How can a binder get a grip on a surface made largely of polar side chains and backbone? That was the problem posed by this site on an endonuclease domain-containing protein from Sphingomonadaceae. One helix offered small hydroxyl groups, a tyrosine and a cysteine next to glutamates, while a neighbouring strand carried arginines and another helix lay beyond. The binder, a nanobody, had to find nonpolar surface among charges of both signs.

The target sequence was: MRQNPTPPEAHLWYHLRAKRFEATKFRFQTVLGSYIVDFTSRTAMLAIEIDGDTHATQQDYDATRTSYLECEGFRVLRFTNSDVMTNLDAVLTTIANAISERRK

The starting nanobody was: QLQLVESGGGLVQAGGSMRLSCAASGTIINYLMGWHRQAPGKQRELVARIADKFTKYDDSVKGRFTISRDNTKNTVYLQMNSLKVEDTAVYYCAARDISIVIRVSPEWDYWGQGTQVTVSS

Backbone model:
Amino acid sequence: MRQNPTPPEAHLWYHLRAKRFEATKFRFQTVLGSYIVDFTSRTAMLAIEIDGDTHATQQDYDATRTSYLECEGFRVLRFTNSDVMTNLDAVLTTIANAISERRK
Amino acid sequence: QLQLVESGGGLVQAGGSMRLSCAASGTIINYLMGWHRQAPGKQRELVARIADKFTKYDDSVKGRFTISRDNTKNTVYLQMNSLKVEDTAVYYCAARDISIVIRVSPEWDYWGQGTQVTVSS
Repeated sequence: MRQNPTPPEAHLWYHLRAKRFEATKFRFQTVLGSYIVDFTSRTAMLAIEIDGDTHATQQDYDATRTSYLECEGFRVLRFTNSDVMTNLDAVLTTIANAISERRK
Repeated sequence: QLQLVESGGGLVQAGGSMRLSCAASGTIINYLMGWHRQAPGKQRELVARIADKFTKYDDSVKGRFTISRDNTKNTVYLQMNSLKVEDTAVYYCAARDISIVIRVSPEWDYWGQGTQVTVSS
């Protein structure tokens, strides 16, 4: 089920939409299998997810979701709400590095 | 540090079958595991991959090859059926740690040394 973006999702999406970032197309809230993925790029084969700060390492379903996406060929990047809202430059740098690595 | 050792390669006639094994030095539960191959003069290509219950195959081997794993033995297998001469290659096992979600890293973290598969007509 697709939803309106949260403030961190909207904040990051503003920078990724319309090929604004590294000339790379991203889509918001893509359905892949049984999952809705926050941001995807098929040209870079990246899947980017923003999690709440309380969800970092304790979610078994996140492991299954990550396994699925990686097996489909996506590189999964996961950031917290705090990463996006207080440290966006680092988030964007990480995404840019991932895009660059995929072009090699 | 995960070490990967392939075995099971050798010579087989076209139409035959062969099973490759990749023994890991530790748990593989949190890894994407893959089989790659490299024929002489060609680029290395991903043949099959497995993570958790999910599998994916290159179109050239779909229906003929099956990837599987035994988590209790920390071993990944590649069952190869209906082998063709063009399947001749060095086959490599590879692993990517997918429990680390905020990193940028090489597509594959660990590689085996490879095992030769030769399919004769």

All the structures and binding effects were computed, not measured, and they may be mistaken. Residues are numbered sequentially along each chain, not by an antibody scheme.

At the outset, the binder's Leu32, Arg49, Ala51, Phe54, Lys56, Arg96 and Ile98 faced the target helix running through Thr64 to Glu72. Further along CDR3, Val101, Ile102 and Ser105 met the strand, and Val104 reached the other helix. A script chose each replacement and made it on the best design so far, which I'll call the template.

We begin with S105M, whose predicted outcome was a loss of affinity. Ser105 in CDR3 had made a backbone hydrogen bond to the target's Arg75, whereas methionine simply rested against that arginine. Extra nonpolar surface was apparently poor payment for the hydrogen bond, and serine stayed.

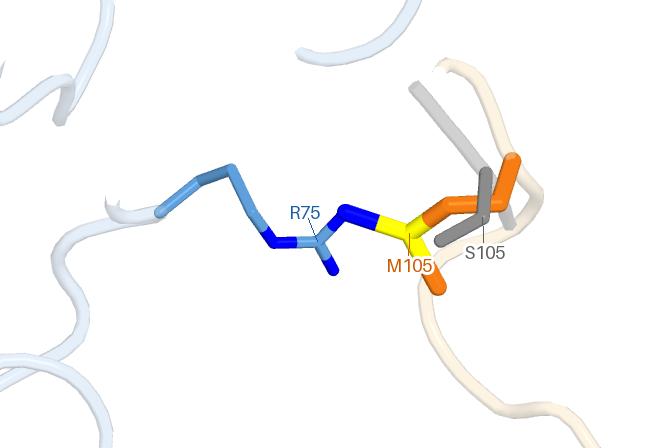
S105M beside the target's Arg75, with the old side chain in gray, the new one in orange and the target residue in blue. Only one of the repeated predictions is pictured each time, with dashes for its possible hydrogen bonds; the text goes by what most predictions agree on, which may be fewer bonds.

The I98H variant was predicted to bind less tightly than the template. Ile98 in CDR3 had lain across the target's Thr66, Ser67 and Glu70. Histidine no longer reached Thr66, and the binder's Val104 also lost touch with the target's Ala98. A flat, polar ring probably fitted the helix less snugly than a branched hydrocarbon.

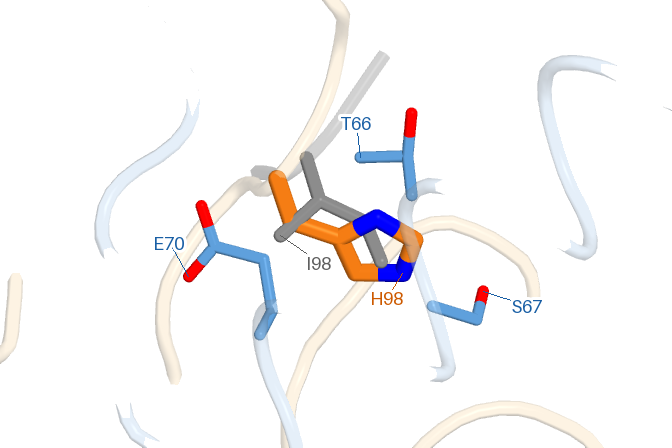
I98H with the target's Thr66, Ser67 and Glu70.

With V101T, also in CDR3, modelled binding was enhanced. Threonine has nearly the shape of valine, with a hydroxyl in place of a methyl. It kept the contact with the target's Arg78, although the hydrogen bond between their backbones disappeared. Elsewhere, the binder's Glu107 gained a salt bridge to the target's Arg75, so the benefit may have come from the loop settling differently. This variant became the template.

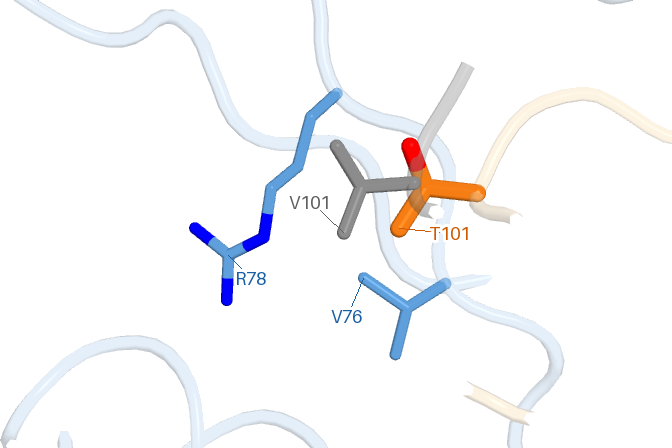
V101T with the target's Val76 and Arg78.

Following R49H, predicted binding was sharply reduced. Arg49 in CDR2 had leaned on the target's Cys71 and hydrogen-bonded to its backbone, near the end of the helix. With histidine, the binder could not be placed reliably. I would infer that the short ring could not deliver a donor to the same spot.

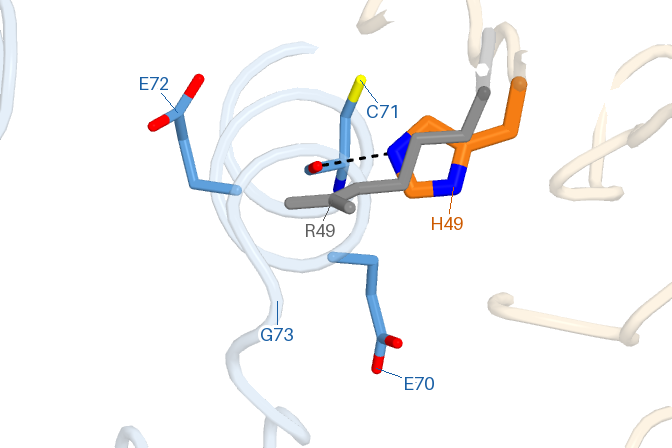
R49H with the target's Glu70, Cys71, Glu72 and Gly73.

When R49Y was introduced into the template, computed binding was greatly weakened. Arginine's hold on the target's Cys71 gave way to a complex with no trustworthy arrangement. Tyrosine can donate a hydrogen bond, but its rigid ring presumably could not aim it there.

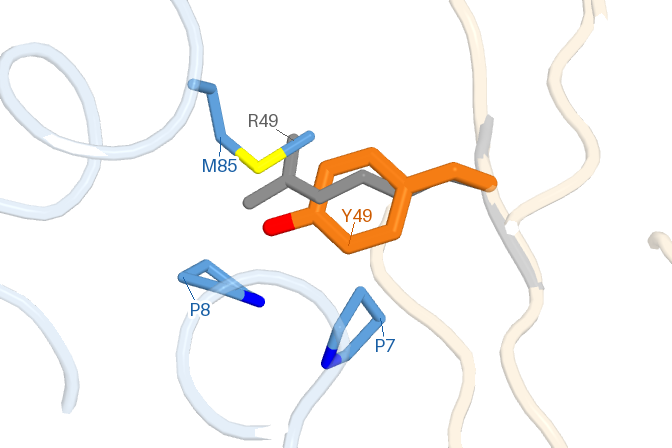
R49Y, with the old binder laid onto the new pose, near the target's Pro7, Pro8 and Met85.

For P106A, the prediction was a gain of affinity. Pro106 in CDR3 had only grazed the target's Arg75, and alanine settled against it. The binder's Arg96 drew away from Arg75, easing a clash of positive charges, and its Lys56 gained packing against the target's Glu72, though the Glu107 salt bridge was lost. Removing the proline ring may have let the loop relax. Alanine was carried forward alongside Thr101.

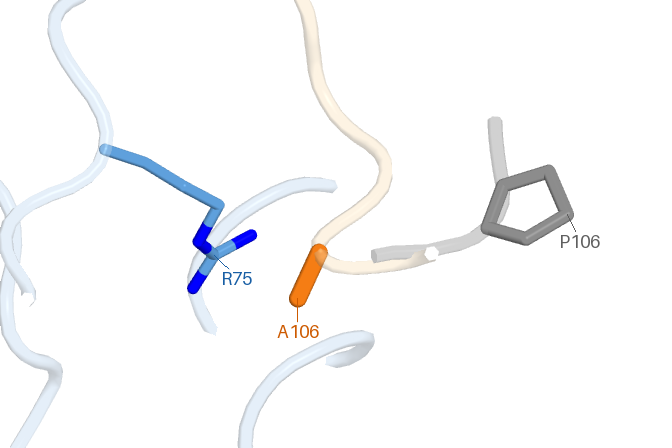
P106A and the target's Arg75, with the old binder laid onto the new pose.

The F54D variant was expected to bind far less tightly than this new template. Phe54 in CDR2 had spread over the target's Thr64, Ser67, Tyr68 and Cys71, and with aspartate no dependable pose emerged. A small carboxylate covers little surface and is costly to remove from water, which likely made it a poor substitute.

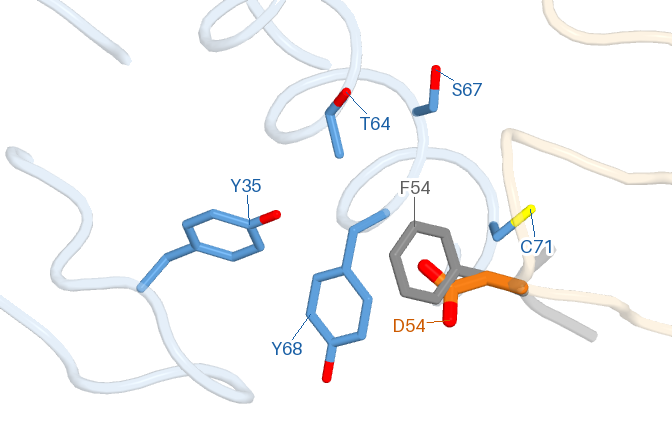
F54D with the target's Tyr35, Thr64, Ser67, Tyr68 and Cys71.

With I98K, predicted binding was severely diminished. In the template, Ile98 sat against the target's Ser67 and Glu70. You might imagine lysine pairing with that glutamate, but the binder's position became uncertain. Together with the histidine result, this suggested a need for nonpolar packing.

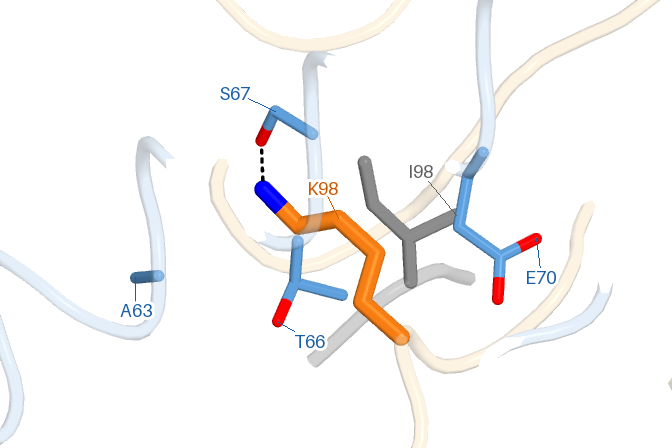
I98K with the target's Ala63, Thr66, Ser67 and Glu70.

Following T55M, computed binding was essentially unaltered. Threonine and methionine alike merely brushed the target's Cys71 from CDR2. The binder's Lys56 shifted its packing from Glu72 to Cys71, and its Ala106 came off Arg75, with no evident net effect. The template kept threonine.

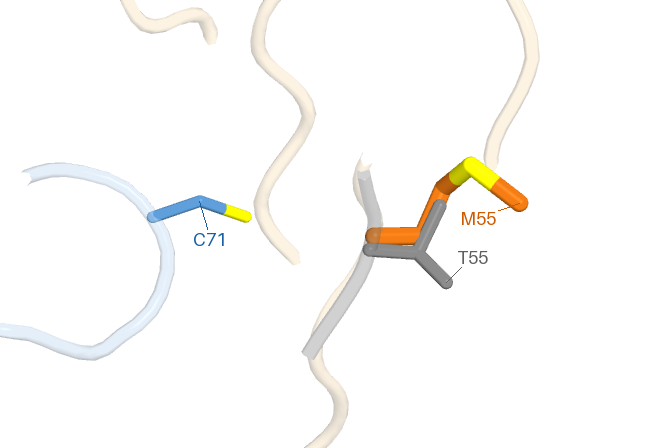
T55M with the target's Cys71.

When F54N was introduced, modelled binding fell steeply. The ring's broad contact with the target helix was gone, and no convincing complex formed. Since asparagine is neutral, the earlier trouble with aspartate probably went beyond charge to the loss of the large nonpolar ring.

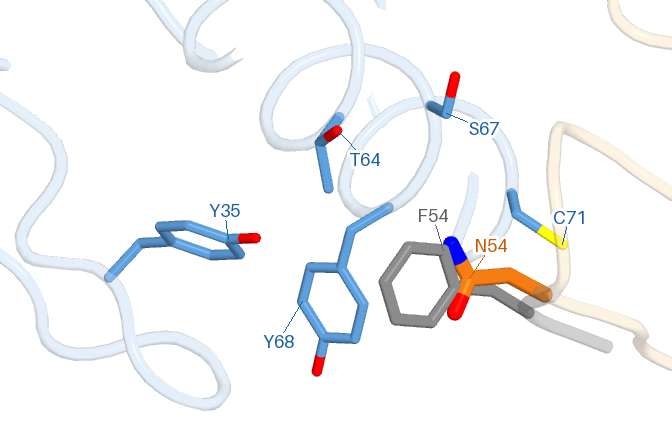
F54N with the target's Tyr35, Thr64, Ser67, Tyr68 and Cys71.

For K56D, the predicted outcome was a large loss of affinity. Lys56 in CDR2 had lain along the target's Glu72 and formed a salt bridge with it. Aspartate left the binding mode unresolved, plausibly because a short acid facing a glutamate turned attraction into repulsion.

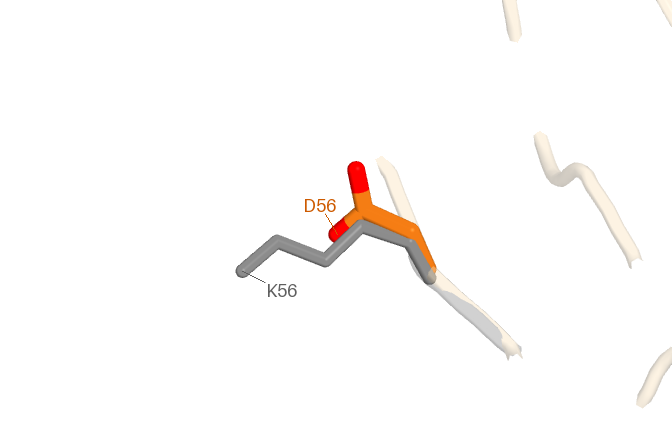
K56D, with the old binder laid onto the new pose and no target residue close enough to be drawn.

The D52R variant was predicted to bind much more weakly than the template. Asp52 in CDR2 had hardly reached the target's Thr64 and Ser67, while arginine pressed against Ala63 and Ser67. Elsewhere the binder's Thr101 gained contact with Arg78, but its Arg96 again approached the like charge of Arg75. Its Val104 lost a backbone hydrogen bond to Arg75, and its Ala106 and Lys56 lost packing. The bulkier side chain seemed to buy local contact by disturbing the wider interface.

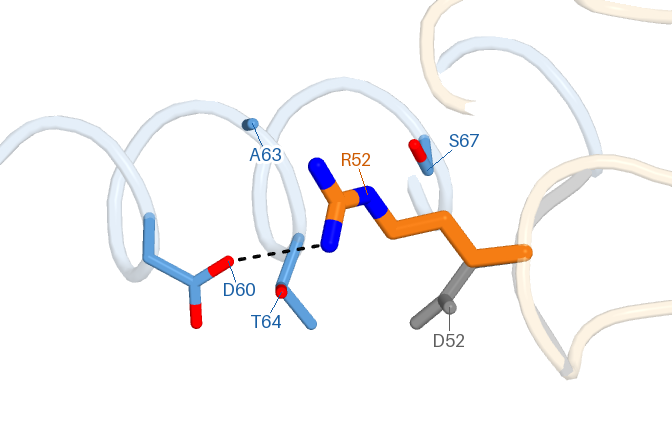
D52R with the target's Asp60, Ala63, Thr64 and Ser67.

With R49M, computed binding was greatly diminished. In this template, Arg49 hydrogen-bonded to the target backbone at Cys71 and Glu72, and methionine yielded no credible placement. Methionine is long and flexible but has no side-chain donor, so reach alone appeared insufficient.

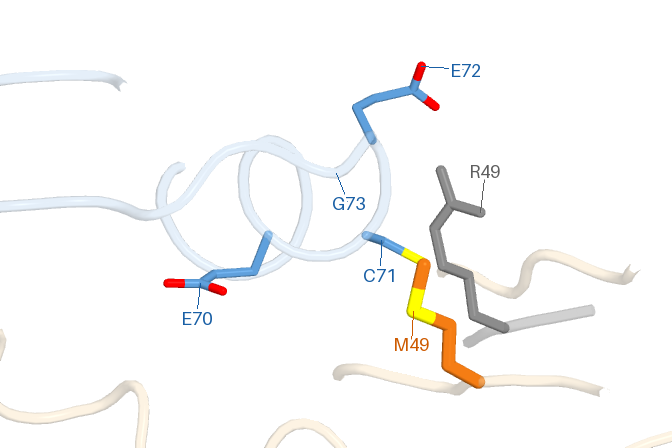
R49M with the target's Glu70, Cys71, Glu72 and Gly73.

Following L32S, expected binding was strongly reduced. Leu32 in CDR1 had nestled against the target's Cys71, and with serine the binder found no well-defined position. Serine was probably too small and too polar to cover the cysteine.

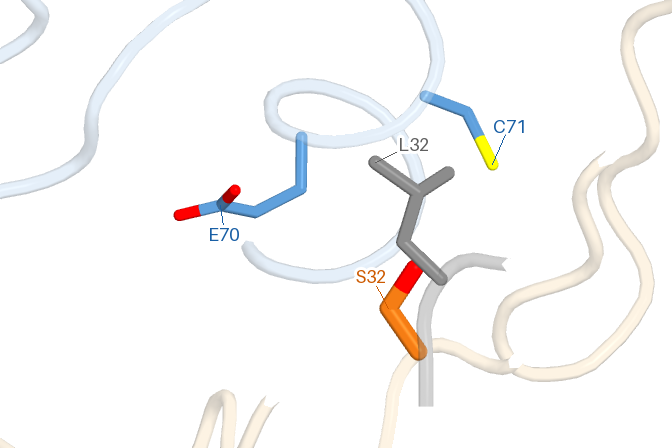
L32S with the target's Glu70 and Cys71.

When I102N was introduced, predicted binding improved. In the template, Ile102 in CDR3 touched the target's Phe79. Asparagine instead lay against Leu77 and hydrogen-bonded to the backbone of Arg78. Meanwhile the binder's Thr101 gave up a backbone hydrogen bond to Arg78, which had reappeared by this stage. An amide is a natural partner for exposed strand backbone, which may explain the gain. Asn102 joined Thr101 and Ala106 in the template.

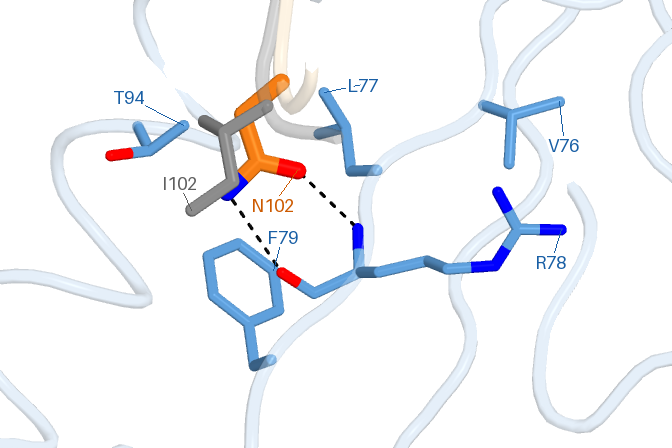
I102N with the target's Val76, Leu77, Arg78, Phe79 and Thr94.

R49Y came up again on this template, and the prediction was a large loss of affinity. Where arginine had bonded to the backbone of the target's Cys71, tyrosine once more gave no reliable complex. The changes in CDR3 evidently could not compensate.

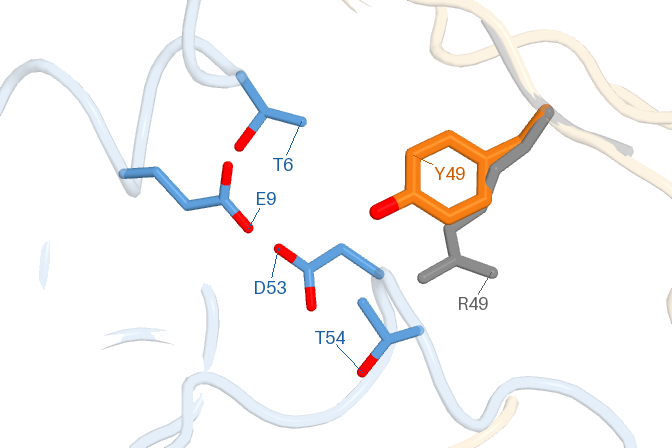
R49Y, with the old binder laid onto the new pose, near the target's Thr6, Glu9, Asp53 and Thr54.

The T55V variant was modelled to bind about as tightly as the template. Valine skimmed the target's Cys71 just as threonine had, suggesting that the hydroxyl mattered little at this fringe position. The replacement was not kept.

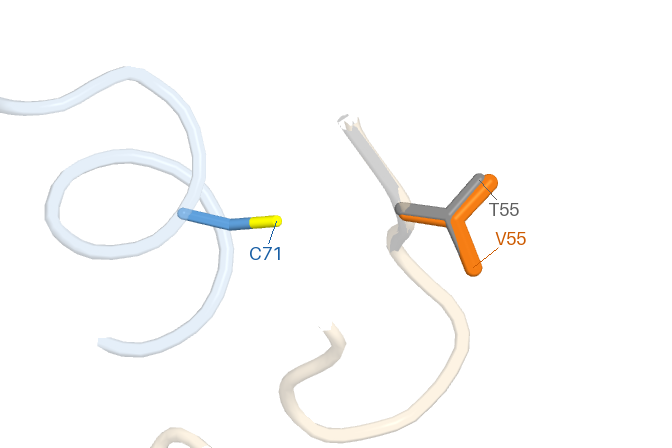
T55V with the target's Cys71.

With V104P, predicted binding was diminished. Val104 in CDR3 had rested on the target's Asn97, Ala98 and Glu101, and proline left that helix for Arg75. The loop gained contacts along the target strand: Thr101 touched Val76, Asn102 paired its backbone with that of Val76, and Arg103 made a backbone hydrogen bond to Arg75. These apparently did not repay the lost helix contact, and valine stayed.

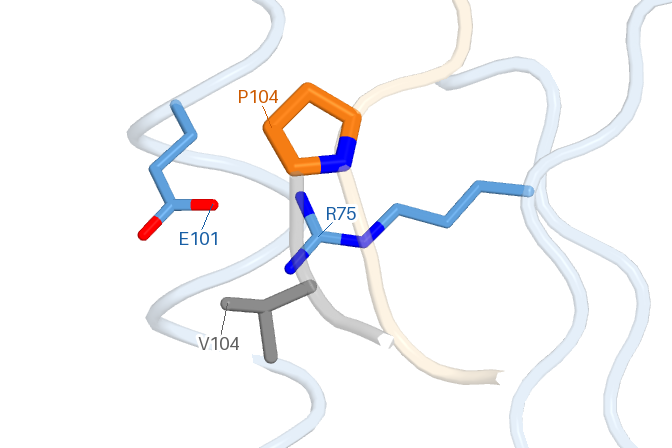
V104P with the target's Arg75 and Glu101, the old binder laid onto the new pose.

Following R49Q, computed binding was about the same. Glutamine reproduced both arginine's packing against the target's Cys71 and its hydrogen bond to that backbone. Nearby, the binder's Lys56 traded its salt bridge with Glu72 for a hydrogen bond to the backbone there. Set beside histidine, tyrosine and methionine, this suggested that position 49 needed a donor on a flexible arm more than a positive charge. The template retained arginine.

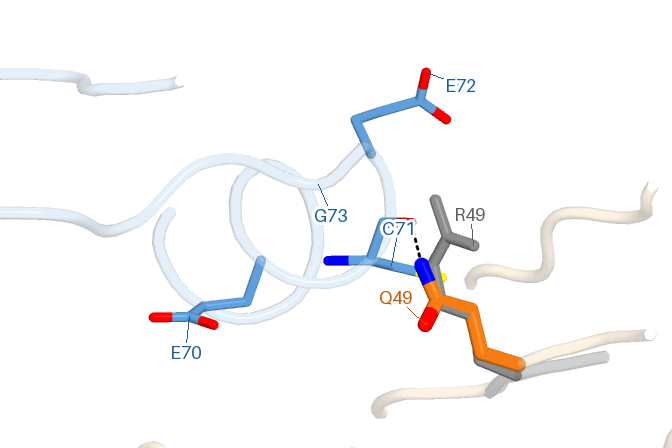
R49Q with the target's Glu70, Cys71, Glu72 and Gly73.

The best design overall was therefore V101T/I102N/P106A, with every retained replacement in CDR3. It was predicted to bind far better than the starting nanobody, and its interface was modelled with confidence.

Its sequence was: QLQLVESGGGLVQAGGSMRLSCAASGTIINYLMGWHRQAPGKQRELVARIADKFTKYDDSVKGRFTISRDNTKNTVYLQMNSLKVEDTAVYYCAARDISITNRVSAEWDYWGQGTQVTVSS

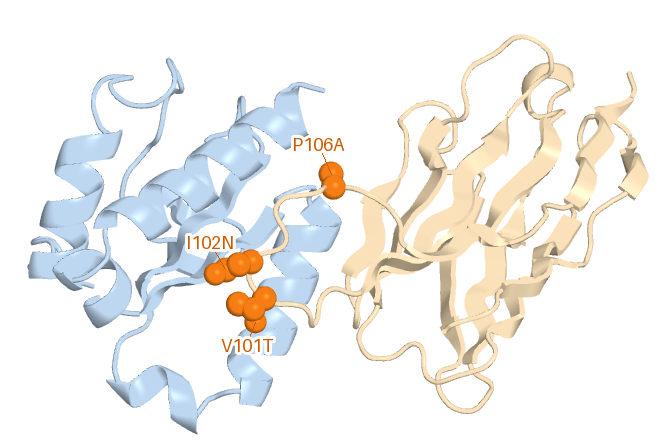
The whole final complex, with the target in pale blue, the binder in pale orange and the side chains changed by V101T/I102N/P106A as orange spheres.

So what did this target want? On the helix bearing Cys71, the predictions favored nonpolar cover from the binder: leucine at 32, a broad ring at 54 and a branched hydrocarbon at 98. Around that patch they favored a flexible hydrogen-bond donor at 49, either arginine or glutamine, and lysine at 56 facing the target's Glu72. The binder's Ala51 against Ser67 and its Arg96 salt bridge to Glu70 persisted, though neither position was varied.

Along the target strand, the predictions favored threonine at binder position 101, an amide at 102 to meet the backbone, and alanine over proline at 106, with valine at 104 holding the other helix. Position 55 tolerated both replacements tried. The things to avoid were polar or charged substitutes in the nonpolar patch, a ring or a side chain without a donor at 49, an acid at 56, arginine at 52, proline at 104 and methionine at 105.